Variants of a minibinder against D,D-heptose 1,7-bisphosphate phosphatase

The target was D,D-heptose 1,7-bisphosphate phosphatase from Herpetosiphon.

Target sequence: MSQPAVFIDRDGTINVEVNYLHQPELVQLEQTVGQAIARLNQAGFLVLVVTNQSGIARGYYRAEDMHLVHQRISELLQPFNAHIDAWYYCPHHPEVTGDCACRKPNLGMFEQAQAEFAIDLSRSWMIGDKLLDVQAGINLGVPAIMVATGYGTQHQHDLPEHAMLVANLNAAVDLIVQE

Starting binder sequence: RMSVEEQLAQKSRLLVELRARLRELEAMGDGDPRVRRGLREVRRAIREALEEYRALLAEYGRQ

Structure prediction before any mutation:
Amino acid sequence: MSQPAVFIDRDGTINVEVNYLHQPELVQLEQTVGQAIARLNQAGFLVLVVTNQSGIARGYYRAEDMHLVHQRISELLQPFNAHIDAWYYCPHHPEVTGDCACRKPNLGMFEQAQAEFAIDLSRSWMIGDKLLDVQAGINLGVPAIMVATGYGTQHQHDLPEHAMLVANLNAAVDLIVQE
Amino acid sequence: RMSVEEQLAQKSRLLVELRARLRELEAMGDGDPRVRRGLREVRRAIREALEEYRALLAEYGRQ
């Protein structure tokens, strides 16, 4: 049976933006994130992280460092009874490693998720704090919600009028889960 | 004559407004039958607007 999914950006959406975050001890969840993800889990959504990690391409950190950050995020979610179902990342940057299929707003990470889960895109969503997240949602054909955490406050005037802007992840979940 | 993009924008604004209305009703508590009816109507309106939004988004992506 297929499930709806929420594709969700990491930096500035789940965790507080630190730029090139690769040290687990610096991980802080954005306010409301634990509750928001628990609500998505309980409503039967797959919660799938899709993140551009150009710091790997630039040599600032390795994928192993990123996995420790993801482990730390999972640890911080445990008190909320919340979990991430899978993590997808792009380790590339066009200026360093050339073109790739996985860097958002390209769809390679989303296609990888669809190969691994039976996803019902007709009930799925994209959430992020950057304009490229909104564009990825458009490209995938799913509604995109921008959150005003991270970079979202800087880009709200450039947001396409058809995209939704909300204060934080928990507010996005209010639109997604009608309780 | 609204374009698909303009129709999507209209639905996006409606959804944000409906969410704000939902929060107002939830803050009132559900002891009053009129508040409970309002909650049901707003939730229905959100679902209907989302259904329309998704249909428009599919049309937009084909252009």

All structures and binding outcomes described here were computed predictions, not measurements.

(1) The predicted effect of mutating binder Leu50 to Tyr was strongly detrimental to binding. Leu50, in helix 2, had rested against target Trp125, and with tyrosine the binder could not be placed reliably. The large, polar-tipped ring may not have fitted the space. The starting design remained the running best.

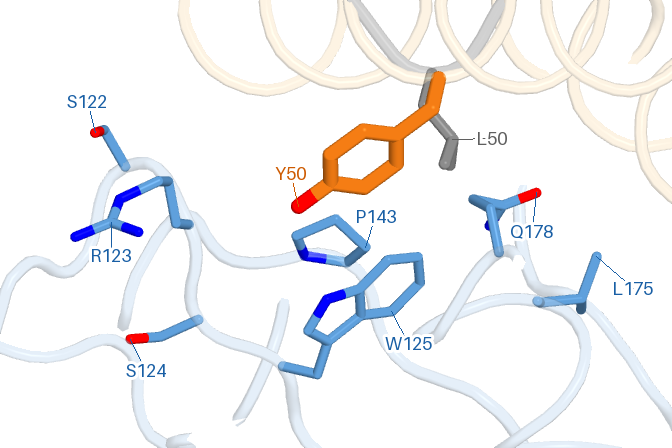
Leu50 to Tyr, overlaid on the earlier pose near target Trp125 and Pro143, with the old side chain gray, the new one orange and target residues blue. The close-ups each come from a single predicted structure, whose polar contacts are dashed; the text goes by what most predictions agree on, which may be fewer bonds.

(2) With Leu50 to Trp, the modelled association with the target seemed to deteriorate. No dependable binding geometry replaced the leucine's contact with target Trp125. Aromatic rings can stack favorably, but this site probably lacked room for a second indole, and the mutation was dropped.

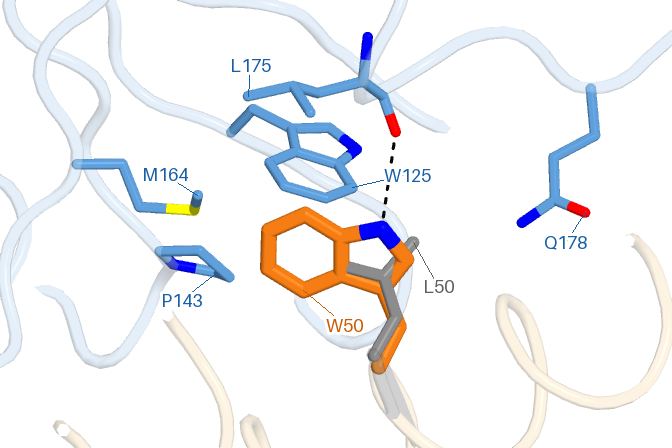
Leu50 to Trp, with target Trp125, Pro143 and Leu175.

(3) Introduced into helix 1, Ser12 to His gave a predicted affinity that was severely compromised. Serine had touched target His162 and hydrogen-bonded to the backbone of target Ala163, whereas the candidate's position was uncertain. An imidazole was probably too large so near the target's main chain, and serine stayed.

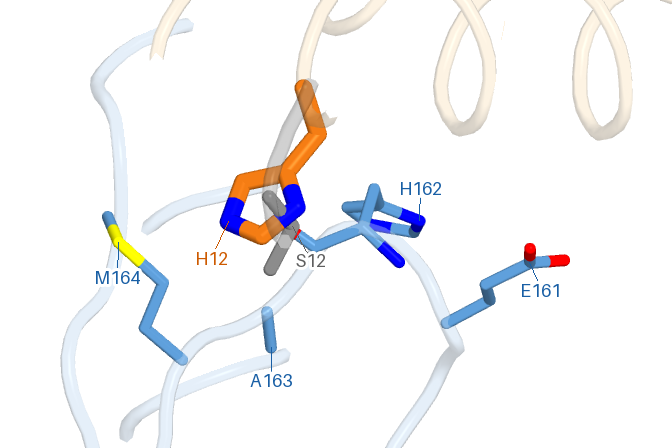
Ser12 to His, beside the target loop from Glu161 to Met164.

(4) Leu50 to Met: predicted binding deteriorated versus the running best. The complex was too uncertain to show whether the contact with target Trp125 survived. Methionine is hydrophobic and close to leucine in size, so its flexible, unbranched shape may have been the drawback. It was not retained.

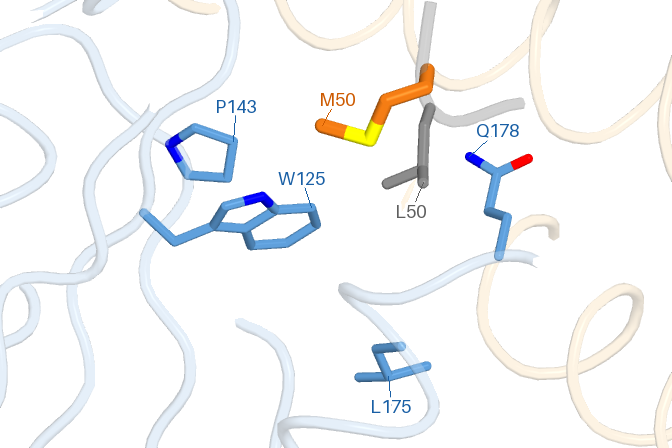
Leu50 to Met, with target Trp125, Leu175 and Gln178.

(5) Per the model, Tyr60 to Phe probably did not alter affinity. Near the end of helix 2, tyrosine had grazed target Ile138 and His162, and phenylalanine lay against the histidine. The hydroxyl appeared to contribute little, and the running best was unchanged.

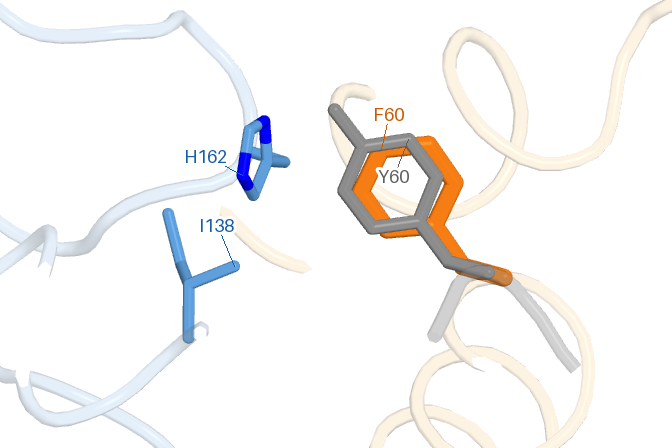
Tyr60 to Phe, with target Ile138 and His162.

(6) The computed effect of Arg23 to Gln on binding was favorable. This helix 1 arginine had only brushed target Asp174. Glutamine made no persistent contact, and binder Arg19 lost its hydrogen bond to the backbone of target Ala171, so the contacts did not explain the gain. The candidate became the running best.

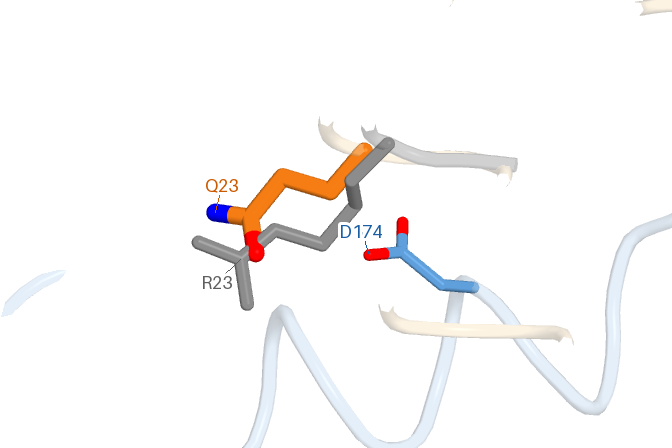
Arg23 to Gln, near target Asp174.

(7) With Met2 to Ile, Arg13 to Ala and Tyr60 to Arg together, the predicted association seemed to deteriorate sharply. Neither Met2, in the binder's N-terminal loop, nor Arg13, in helix 1, had engaged the target steadily, and Tyr60 had only skimmed target His162. The candidate gave no trustworthy complex and was discarded, with no single mutation identifiable as the cause.

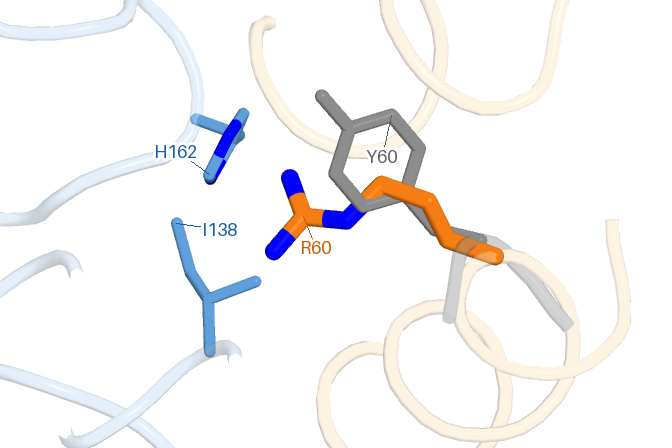
Tyr60 to Arg, overlaid on the earlier pose near target Ile138 and His162.

(8) Placed in helix 2, Leu57 to Trp left the expected affinity greatly reduced. Leucine had fitted against target Gly141, Val142 and Pro143, but with tryptophan no clear binding mode emerged. That loop probably could not accommodate the much larger ring, and leucine was kept.

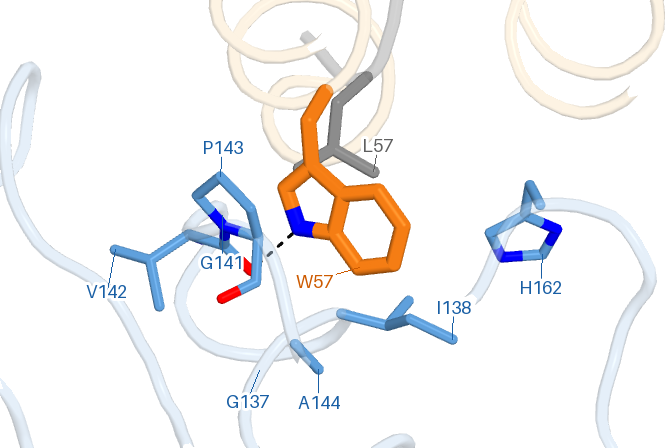
Leu57 to Trp, with target Ile138, Gly141, Val142 and Pro143.

(9) Arg19 to Leu: modelled binding improved over the running best. From helix 1, arginine had contacted target Ala171, Asp174 and Leu175, forming a salt bridge with the aspartate. Leucine gave up the bridge and the alanine contact, still touched the other two residues and reached target Val166. Covering nonpolar surface was apparently worth more than the ion pair, and the mutation was carried forward.

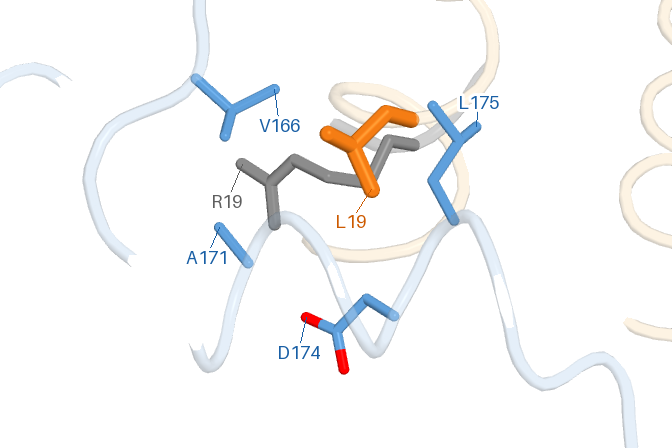
Arg19 to Leu, with target Val166, Ala171, Asp174 and Leu175.

(10) According to the model, Leu50 to Val probably boosted affinity. Valine kept the contact with target Trp125. Along helix 2, binder Arg43 now met target Gln178, binder Ile46 met target Leu175, and binder Arg54 gained a hydrogen bond to the backbone of target Arg123. A compact, beta-branched side chain may have let the helix seat better. This candidate became the running best.

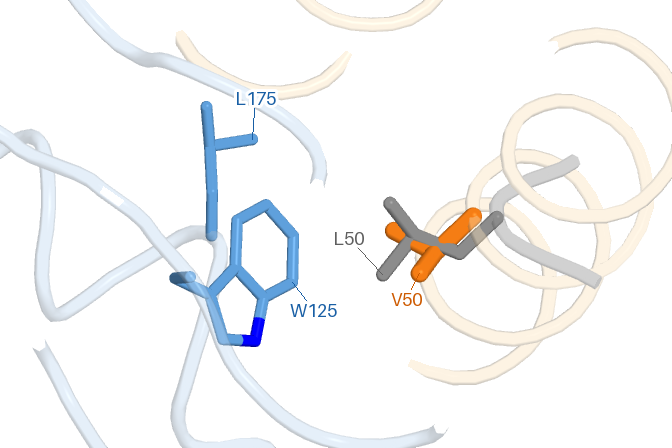
Leu50 to Val, with target Trp125 and Leu175.

(11) The predicted effect of Val50 to Ile on binding was neutral. Isoleucine also leaned on target Trp125, although binder Ile46 lost touch with target Leu175. The site seemed to accept either beta-branched residue, and the running best kept valine.

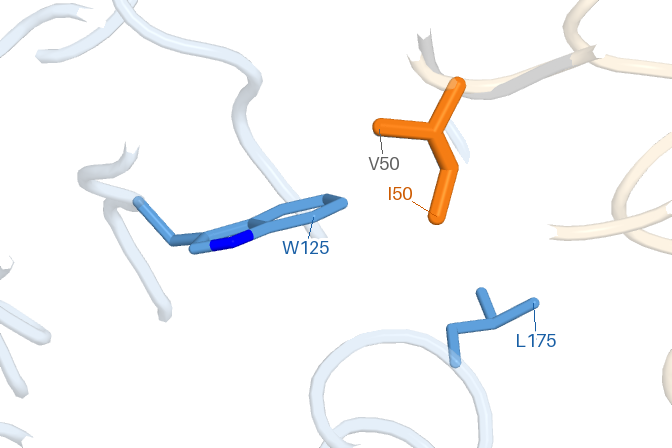
Val50 to Ile, with target Trp125 and Leu175.

(12) With Leu8 to Met, Val16 to Leu and Val50 to Ile combined, the computed association seemed to improve. In helix 1, Met8 preserved the contact with target His162, and Leu16 settled on target Met164, where valine had only grazed that residue and target Leu165. Binder Ile50 stayed on target Trp125, and binder Ile46 again lost target Leu175. Because Val50 to Ile alone had been neutral, the gain probably involved the helix 1 mutations, though neither was isolated. All three were carried forward.

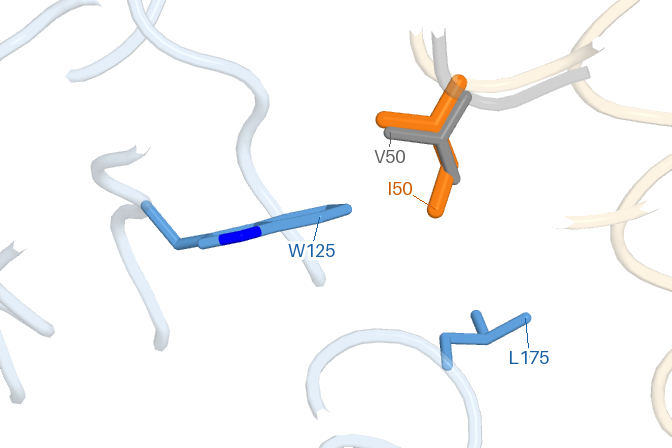
Val50 to Ile in the triple mutant, with target Trp125 and Leu175.

(13) Introduced into this binder, Met8 to Asn gave a predicted affinity that was badly compromised. Asparagine still touched target His162, but binder Glu5 lost that residue, and binder Leu57 lost target Gly141 and Val142. A short polar amide may have supported this end of the interface less well than leucine or methionine. Met8 was retained.

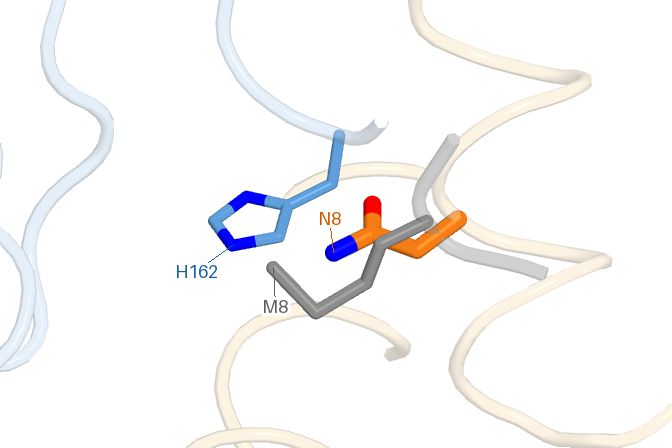
Met8 to Asn, beside target His162.

(14) Leu57 to Glu: expected binding deteriorated greatly versus the running best. Glutamate remained against target Val142 and Pro143 but no longer reached target Gly141. Holding a carboxylate against this nonpolar patch probably carried a desolvation cost, and the mutation was rejected.

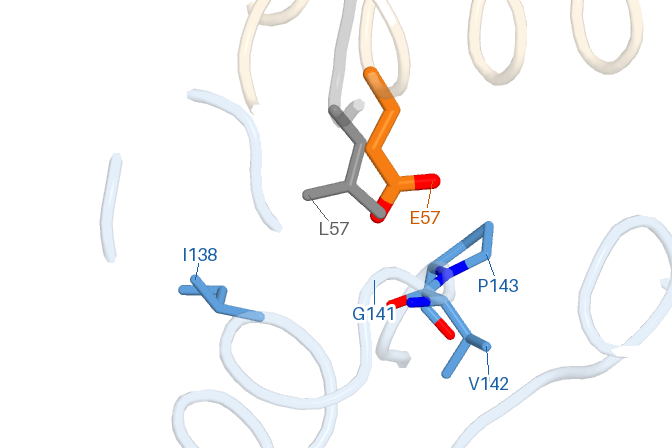
Leu57 to Glu, with target Gly141, Val142 and Pro143.

(15) Per the model, Ser12 to Phe, Ile50 to Trp and Tyr53 to Lys together probably lowered affinity by a wide margin. In the running best, Ser12 touched target His162 and hydrogen-bonded to the backbone of target Glu161, while Ile50 met target Trp125. Tyr53, in helix 2, covered target Pro143 and Met164 and bonded to the backbone of target His162. The candidate could not be positioned with confidence and was set aside. Rings at binder positions 12 and 50 had already fared poorly, so the lysine's share remained unknown.

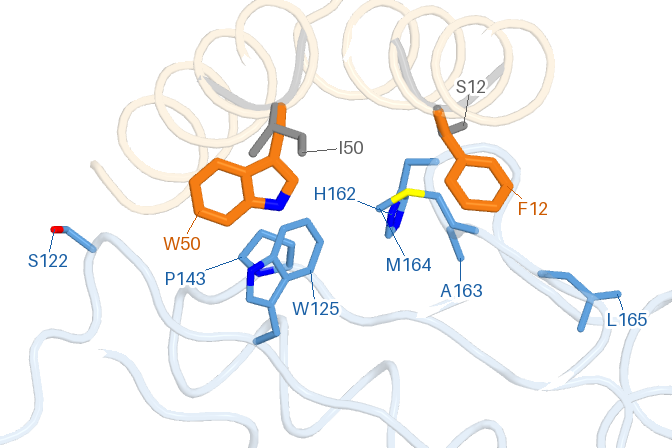
Ile50 to Trp and Ser12 to Phe, overlaid on the earlier pose near target Trp125, Pro143, His162 and Met164.

(16) The modelled effect of Arg13 to Ala on binding was neutral. Arginine had made only glancing contact with target Glu161, and alanine made none that lasted. This suggested that the loss in candidate 7 involved its other mutations, although the background had since changed. The running best stood.

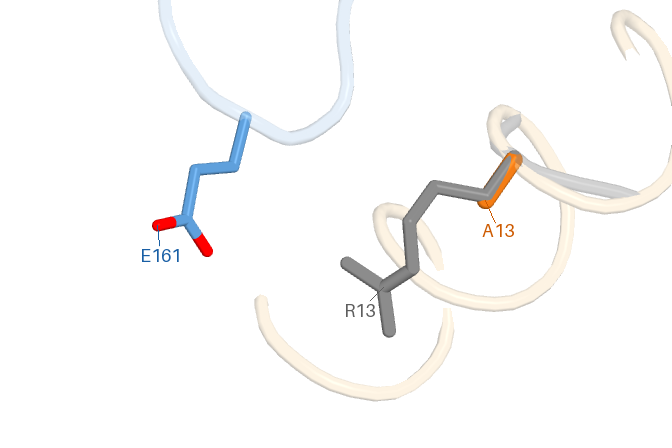
Arg13 to Ala, near target Glu161.

(17) With Glu5 to Leu, the predicted association seemed to hold. Both side chains lay against target His162 from the start of helix 1, so the contact apparently did not need a charge. The mutation was not adopted.

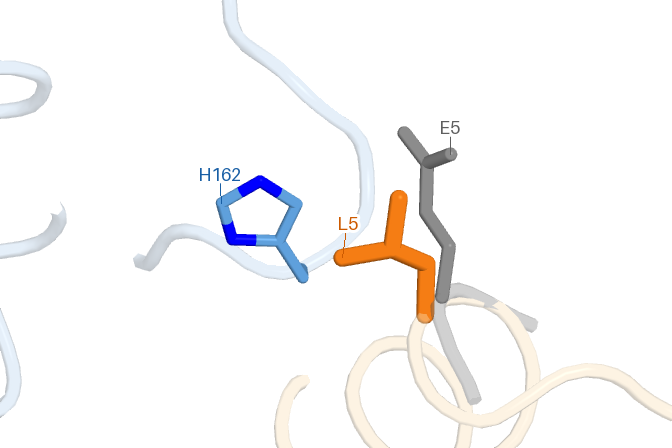
Glu5 to Leu, beside target His162.

(18) Introduced into the binder, Ser12 to Ala gave a computed affinity that was conserved. Alanine kept the contact with target His162 but lost the hydrogen bond to the backbone of target Glu161. Small size therefore seemed to matter more here than the hydroxyl. Serine remained in place.

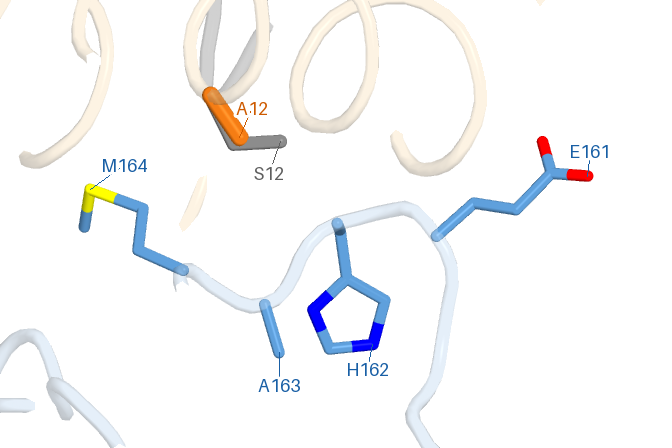
Ser12 to Ala, with target Glu161, His162, Ala163 and Met164.

The best design overall was candidate 12, which had a confidently modelled interface and was predicted to bind far better than the start. Its net mutations were Leu8 to Met, Val16 to Leu, Arg19 to Leu, Arg23 to Gln and Leu50 to Ile.

Final binder sequence: RMSVEEQMAQKSRLLLELLARLQELEAMGDGDPRVRRGLREVRRAIREAIEEYRALLAEYGRQ

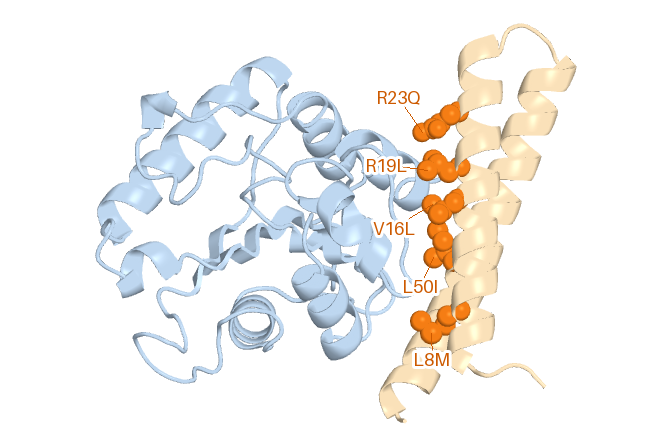
The final complex, with the target pale blue, the binder pale orange and the side chains that differ from the start as orange spheres.

The predictions favored a largely nonpolar face across both binder helices. On helix 2, this meant valine or isoleucine at position 50 against target Trp125, and leucine at 57 against target Gly141 to Pro143. Binder Tyr53 and Arg54 added packing and hydrogen bonds to the target backbone, though neither was varied alone. On helix 1, the favored design had a hydrophobic residue at 8 and serine or alanine at 12, both beside target His162, with leucine at 16 on target Met164 and leucine at 19 on target Val166 and Leu175. Glutamine was preferred to arginine at 23 and hydrogen-bonded to target Asp174 in the final complex. Binder positions 5, 13 and 60 tolerated the single mutations tried. The predictions argued against aromatic rings at binder positions 12, 50 and 57, methionine at 50, a short polar residue at 8 and a negative charge at 57.